The binder covers a surface of strands, loops and flanking helices on a CobQ/CobB/MinD/ParA nucleotide binding domain-containing protein from Lachnospiraceae. This surface offers a hydrophobic patch, lysine side chains and exposed backbone groups.

Target sequence: MSTHNFVLIGEAGSGKTEIAANLALRLAEDMPVPVCLIDMDQTKCMFRARDFSSLLEKGHVHMAVNPELWDSPLMPQGVTSLLKDDSICCVFDAGGNAVGAAMLGQFAGLMAEKNTSYYYVINPCRAFSGSMEDILESLSAILISARIPAEGLKFIANPFMGEYTTPELIMEYVRHLEAELGKAGLKLHGLAVSERFFGEVRKLTGLPILELNTFVDKLYV

Starting minibinder, 63 residues: IEKILKKYNVTLSEFKYDFGVLFKKLGVDIDDFVNGKIELTDSQEKEFRKQLKMVYNFFYVNN

Structure prediction before any mutation:
Amino acid sequence: MSTHNFVLIGEAGSGKTEIAANLALRLAEDMPVPVCLIDMDQTKCMFRARDFSSLLEKGHVHMAVNPELWDSPLMPQGVTSLLKDDSICCVFDAGGNAVGAAMLGQFAGLMAEKNTSYYYVINPCRAFSGSMEDILESLSAILISARIPAEGLKFIANPFMGEYTTPELIMEYVRHLEAELGKAGLKLHGLAVSERFFGEVRKLTGLPILELNTFVDKLYV
Amino acid sequence: IEKILKKYNVTLSEFKYDFGVLFKKLGVDIDDFVNGKIELTDSQEKEFRKQLKMVYNFFYVNN
Repeated sequence: MSTHNFVLIGEAGSGKTEIAANLALRLAEDMPVPVCLIDMDQTKCMFRARDFSSLLEKGHVHMAVNPELWDSPLMPQGVTSLLKDDSICCVFDAGGNAVGAAMLGQFAGLMAEKNTSYYYVINPCRAFSGSMEDILESLSAILISARIPAEGLKFIANPFMGEYTTPELIMEYVRHLEAELGKAGLKLHGLAVSERFFGEVRKLTGLPILELNTFVDKLYV
Repeated sequence: IEKILKKYNVTLSEFKYDFGVLFKKLGVDIDDFVNGKIELTDSQEKEFRKQLKMVYNFFYVNN
């Protein structure tokens, strides 16, 4: 029985780690396959990792953090084993920097032997604030280094704005990002939104929505 | 196929990247499938629907 891998890419501050965790938890609830969340980012991007890993364990998500990723110029040994295992679903939390992209490029052959879906996470507030050029430059560098074809990459808006977040503001920023991606010939696949706003936001758009568990809010507040 | 792409807001290229290996294992040319030149058997359809659910159903989609 064939399983499927998921790769999440995004710059620091995009919220990709939270999205990766929510995806893994949802897969573990809905599918009869083991789910493993793999942290390939060289920086520690998970908020309060102890509380985070406890929440993942309760959701039956196996978390793999390979210390070799921090110091190794070579392919991580643990990741190769997981990529070859057809009995598990892997969710990769990959960095949007040159090192993370190069590591993805090293796994390109193994990734091609199994169905793999690629998502790129963008906080639309950054595009709205004039950072869109920097975002597109970073994307280009990542695609080249990781050997990921642009036409296979799905974009997710993650409109995190902290305490000022409203459904109307979410949609204003998401529509702006969609327009800016369109100028570059790219398509917005969908958006991620907190469960607090899901009910209202789903009435405002036809885009696919990943409903984010508020477990980060519980841990933070 | 067109219904699937529209439902999940994916391009044909994204779909082919997501499911290329599945169709290879099924022994079905994915280009022939998306162009309507070949139909899946009942067994192949069951496996495809199972994989489609696993890959795309974690997003909420409006009909």

The binder's second helix lies against target residues 113–117 and 149–154, its fourth helix meets the target's N-terminus, and its tail crosses the patch around target L23 and L210. All complexes described here are computed models, and the outcomes are predictions drawn from them rather than measurements. Each variant mutates the best binder so far, the incumbent, and is compared with it.

## Variant 1: position 60

Y60→T is predicted to leave binding about the same. In the binder's tail, threonine touches target F198 and R202 as tyrosine does, and keeps the backbone hydrogen bond with target I209. The aromatic ring therefore seems dispensable, but the starting design remains the incumbent.

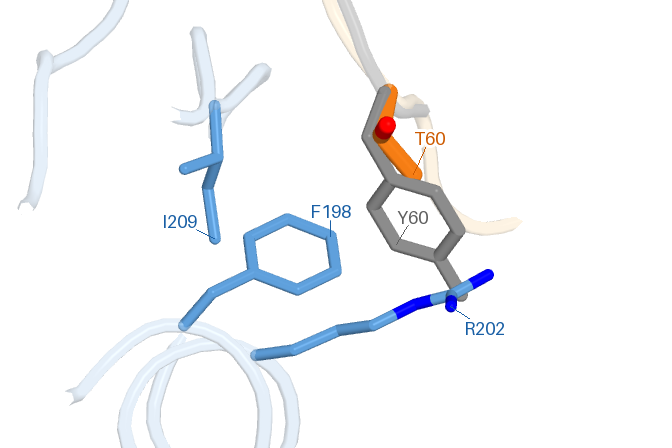
Y60→T beside target F198, R202 and I209, with the old side chain gray, the new one orange and target residues blue. Each close-up shows one of several predicted models, with close polar atoms joined by dashes; a bond that most other predictions lack is treated as absent in the text.

## Variant 2: positions 17, 53, 55 and 58

Y17→R + K53→W + V55→S + F58→W is predicted to weaken binding. R17 gains hydrogen bonds to the target backbone, S55 bonds to target H4, and W53 reaches target D30 and M31. Meanwhile W58 trades target Y119 for M31, and binder S13 loses target E151. New contacts do not guarantee improvement, and no single mutation can be blamed. The set is discarded.

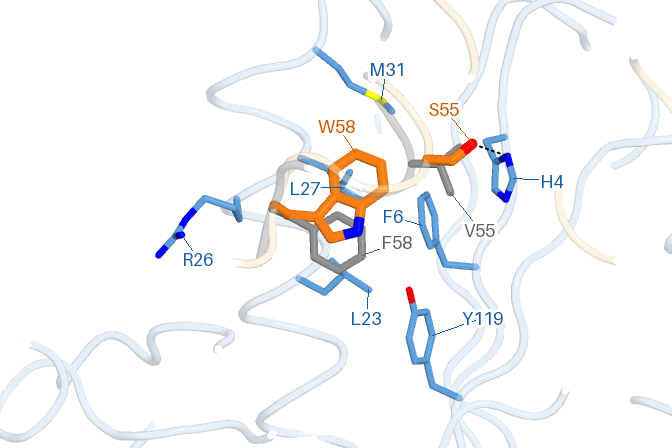
F58→W + V55→S among target H4, F6, L23, M31 and Y119.

## Variant 3: positions 14, 50, 58 and 60

E14→Q + K50→E + F58→P + Y60→T is predicted to strengthen binding. In the second helix, Q14 adds a hydrogen bond to the backbone of target L153, plausibly because an amide can donate where glutamate cannot. E50 still touches target M1. P58 keeps target L23, R26 and L27 while giving up F6 and Y119, and may stiffen the tail. The credit cannot be divided, and all four mutations enter the incumbent.

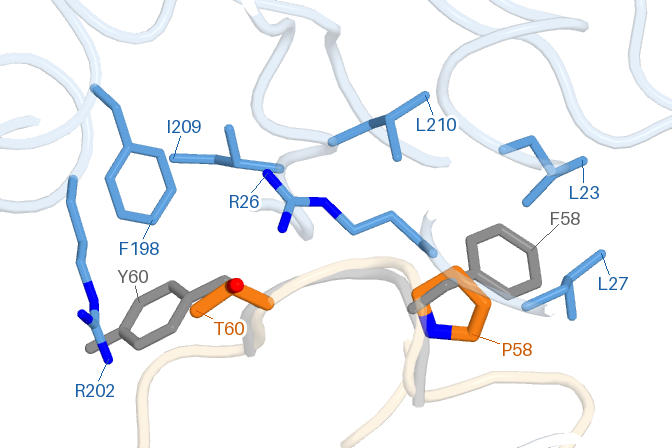
F58→P + Y60→T with target L23, R26, L27, F198 and I209.

## Variant 4: position 9

N9→D is predicted to weaken binding greatly and is dropped. This loop asparagine hydrogen-bonds to target K187 and the backbone of target L188 and H189. Aspartate makes a salt bridge with that lysine, but its side chain no longer bonds to the target backbone. The amide's ability to donate hydrogen bonds appears to matter more than a complementary charge.

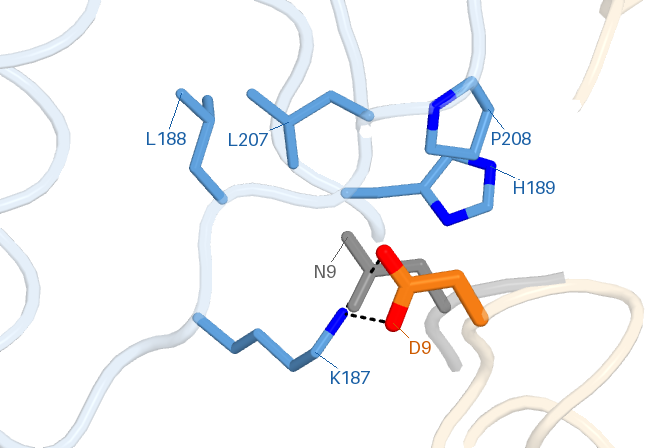
N9→D beside target K187, L188, H189 and P208.

## Variant 5: position 43

With S43→A, predicted binding is essentially unchanged, and the incumbent stays. Neither side chain at this fourth-helix position makes lasting contact with the target, which fits the neutral result.

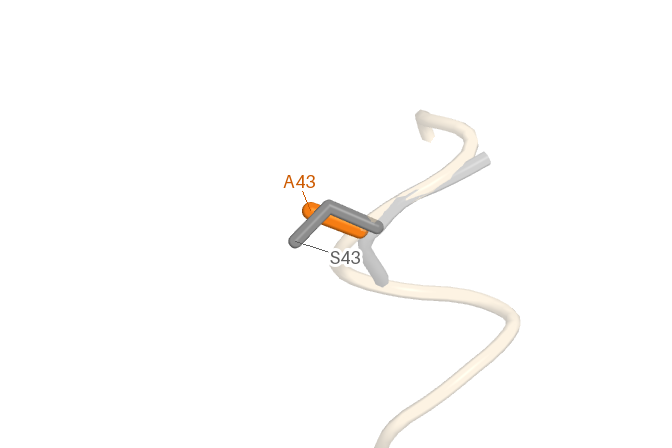
S43→A, with no target residue near enough to draw.

## Variant 6: positions 18 and 21

The pair D18→N + V21→T is predicted to weaken binding sharply. In the incumbent's second helix, D18 hydrogen-bonds to target S117 and forms a salt bridge with target K154, while V21 rests against target residues 113–115. Removing the charge is a plausible cause, but V21 changes too, and the variant cannot be placed reliably on the target. Neither mutation is kept.

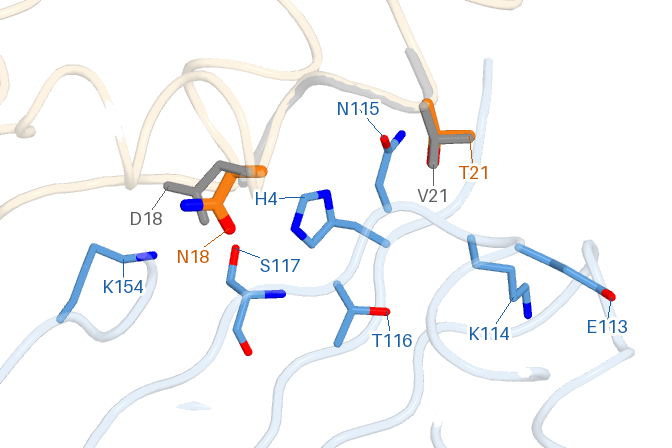
D18→N + V21→T, overlaid on the incumbent's pose, near target N115, S117 and K154.

## Variant 7: positions 59 and 60

F59→V + T60→I is predicted to weaken binding and is set aside. Valine keeps target P208 and L210 but loses phenylalanine's contacts with target Y119, I156 and I209. I60 only grazes the surface, without the backbone bond to target I209. A smaller residue at 59 may loosen the whole tail, although either mutation could contribute.

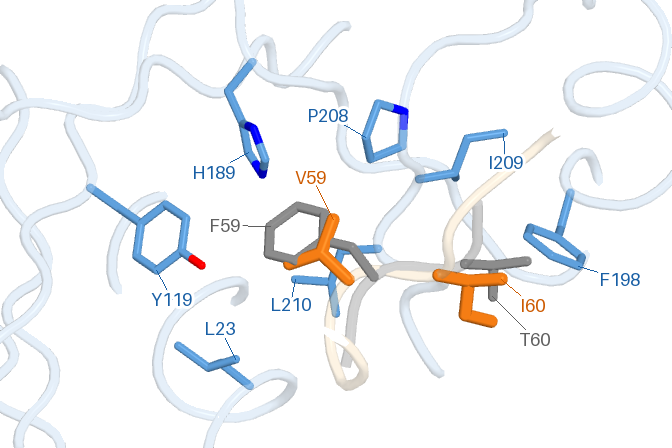
F59→V + T60→I with target Y119, F198, P208, I209 and L210.

## Variant 8: positions 14, 18, 22 and 59

Q14→M + D18→N + L22→Y + F59→W is predicted to weaken binding greatly, so the incumbent stands. The variant removes the amide that bonds to target L153 and the charge that pairs with target K154, while enlarging two other interface residues. Its placement is too uncertain to show whether lost polar contacts or added bulk matter more.

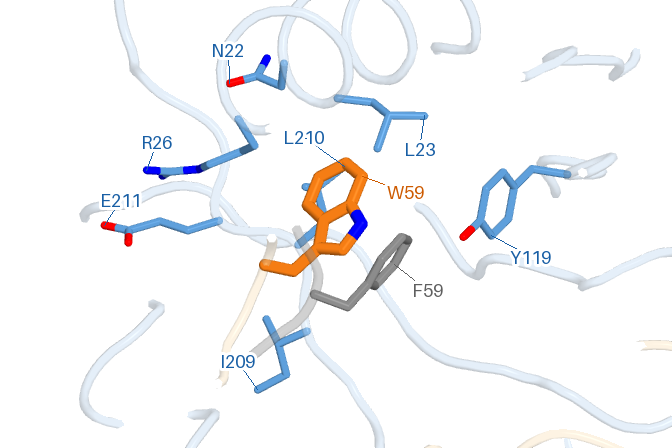
F59→W, overlaid on the incumbent's pose, near target L23, Y119, I209 and L210.

## Variant 9: positions 17 and 63

Together, Y17→S + N63→D are predicted to strengthen binding, and both are carried forward. Serine keeps tyrosine's contact with target G152 but loses target P149, and terminal residue 63 has no persistent partner before or after. The contacts do not explain the gain.

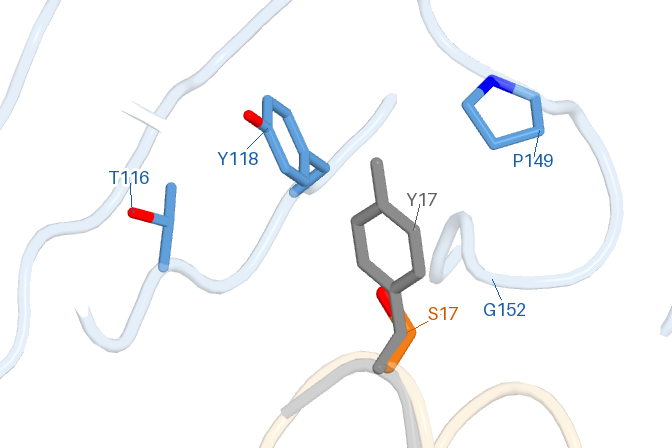
Y17→S beside target T116, Y118, P149 and G152.

## Variant 10: positions 18 and 22

D18→Y + L22→K is predicted to weaken binding severely and is rejected. No dependable bound arrangement emerges. Tyrosine cannot reproduce the salt bridge to target K154, and lysine adds positive charge where the binder's backbone bonds to target N115. Both could suit this lysine-bearing surface poorly.

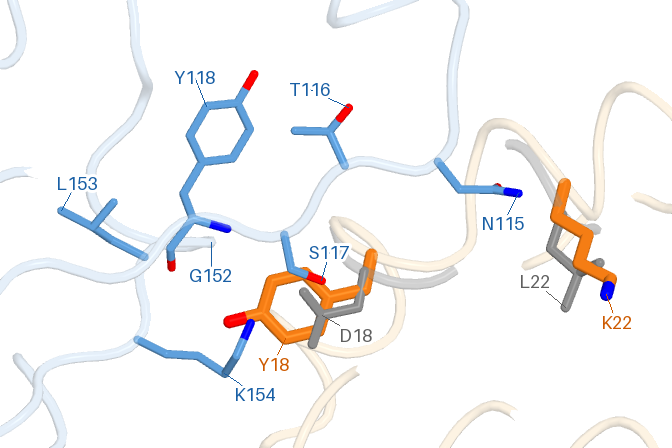
D18→Y + L22→K, overlaid on the incumbent's pose, near target N115, S117 and K154.

## Variant 11: positions 9, 47, 50 and 59

The combination N9→F + E47→Y + E50→V + F59→V is predicted to weaken binding greatly and is not retained. E47 and E50 only brush the target's N-terminus in the incumbent, whereas N9 and F59 are closely engaged. Losing that amide and that ring is the likelier explanation, though the variant's own contacts cannot be established.

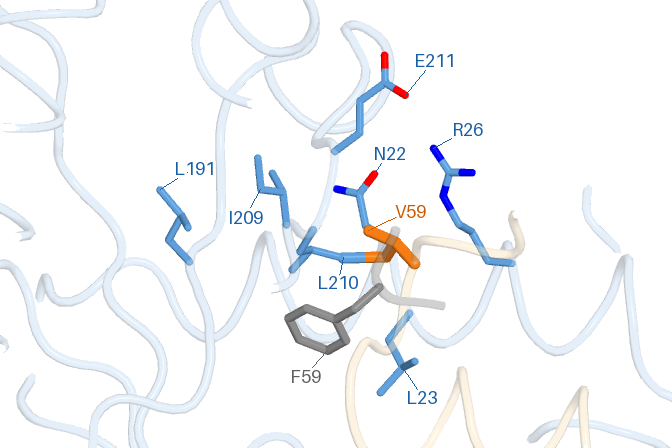
F59→V with target L23, R26, L191, I209 and L210.

## Variant 12: positions 14 and 18

Q14→F + D18→S is predicted to weaken binding sharply, leaving the incumbent in place. The model gives no trustworthy position for the binder, whose new side chains cannot supply the amide bond to target L153 or the salt bridge to target K154. Every replacement of D18 fares badly, which suggests that its charge matters, but each comes with other mutations.

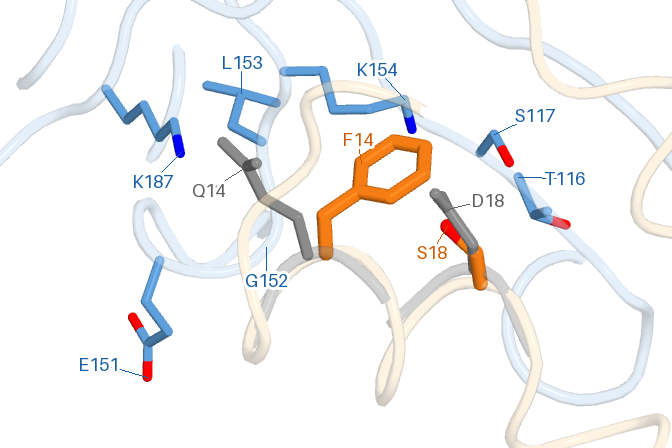
Q14→F + D18→S, overlaid on the incumbent's pose, near target S117, L153 and K154.

## Variant 13: positions 43, 49, 50 and 51

S43→A + R49→E + E50→A + Q51→M, all in the fourth helix, is predicted to weaken binding greatly and is discarded. In the incumbent, S43 and R49 lack stable target contacts, E50 skims target M1, and Q51 hydrogen-bonds to the backbone of target S2. Losing that bond or rearranging the helix's charges may be responsible, but without a reliable complex the size of the drop is unexplained.

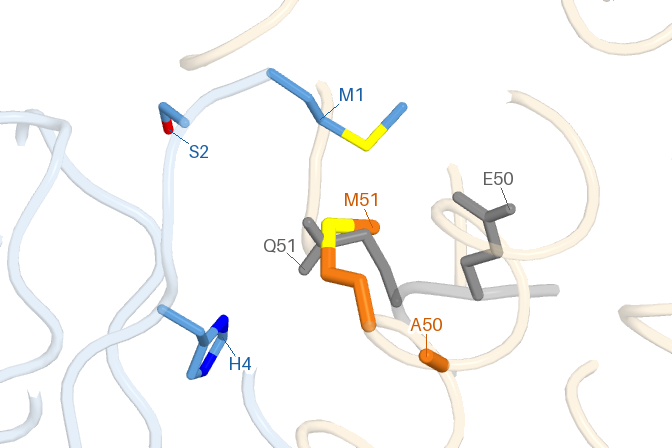
Q51→M + E50→A beside target M1, S2 and H4.

## Variant 14: position 51

Q51→H is predicted to strengthen binding. Histidine gives up the bond to the backbone of target S2, instead lying against target S2 and H4 and hydrogen-bonding to the latter. A polar ring seems to suit this site by providing packing and bonding together. Here the gain belongs to a single mutation, which joins the incumbent.

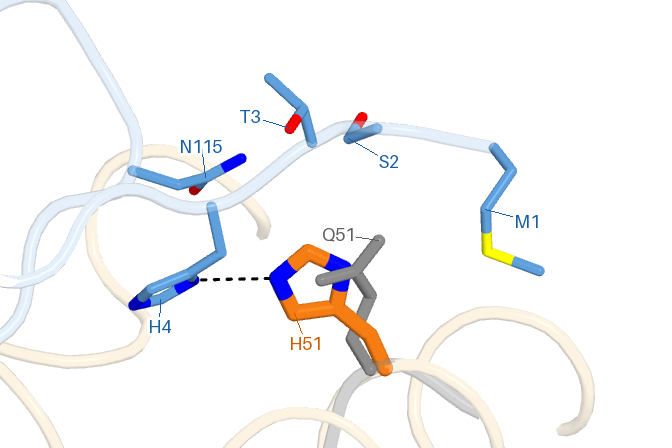
Q51→H with target M1, S2, T3, H4 and N115.

## Variant 15: positions 54 and 58

M54→A + P58→F is predicted to weaken binding, and neither mutation is adopted. The restored phenylalanine regains target F6 and Y119, and alanine keeps target M31 while adding M1, so the contacts offer no clear cause. Proline's rigidity or methionine's larger hydrophobic surface may be worth more than the added reach.

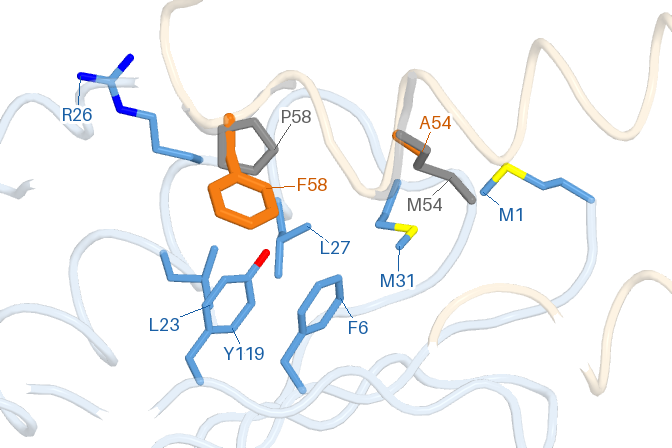
P58→F + M54→A among target M1, F6, L23, M31 and Y119.

## Variant 16: position 14

Q14→N is predicted to make little difference to binding, so Q14 stays. The shorter amide still bonds to the backbone of target L153 and adds bonds to that of target E151 and G152. Either amide appears to serve, with no evident benefit from the extra bonds.

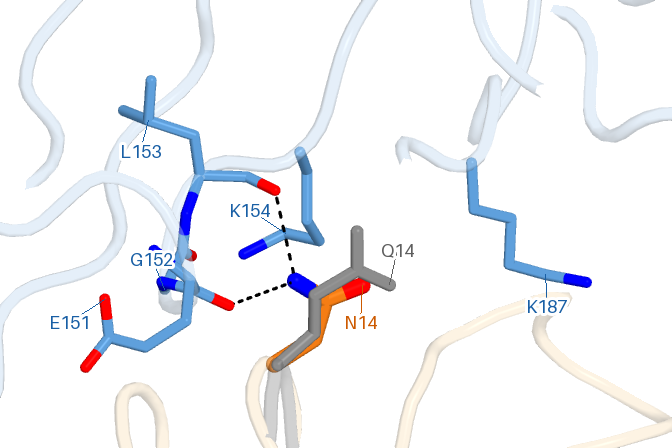
Q14→N beside target E151, G152, L153 and K154.

## The resulting design and what the target favors

The best design is variant 14, which carries E14→Q + Y17→S + K50→E + Q51→H + F58→P + Y60→T + N63→D. It is predicted to bind far more strongly than the starting design, and its interface is modelled with confidence.

Final sequence: IEKILKKYNVTLSQFKSDFGVLFKKLGVDIDDFVNGKIELTDSQEKEFREHLKMVYNPFTVND

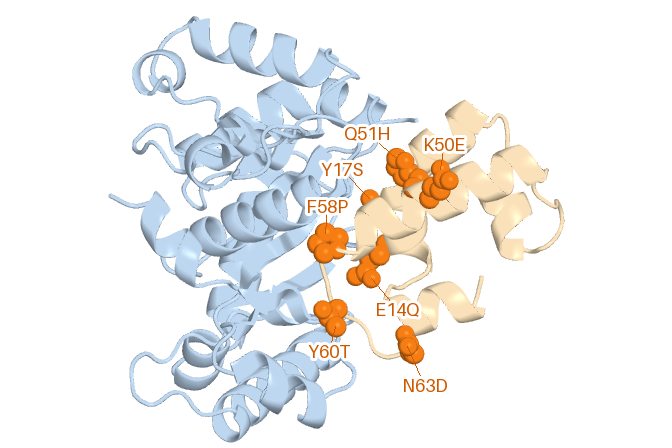
The final complex, with the target pale blue, the binder pale orange and side chains that differ from the start as orange spheres.

Along the polar part of the site, the predictions favor an asparagine at binder position 9 for the backbone of target L188 and H189, and a histidine at 51 for target H4. Single mutations support both choices. They also favor an amide at 14 near target L153 and an aspartate at 18 for target S117 and K154, although that evidence comes mostly from combined mutations.

On the hydrophobic patch, the favored tail has phenylalanine at 59 and a backbone at 60 that pairs with target I209, as it does with either threonine or tyrosine. Methionine at 54, proline at 58 and serine at 17 belong to the preferred combinations, with their separate contributions unresolved.

The predictions argue against exchanging the amide at 9 for an acid and, less directly, against removing the charge at 18 or shrinking the ring at 59. They give no support to adding bulky side chains merely to touch more of the target.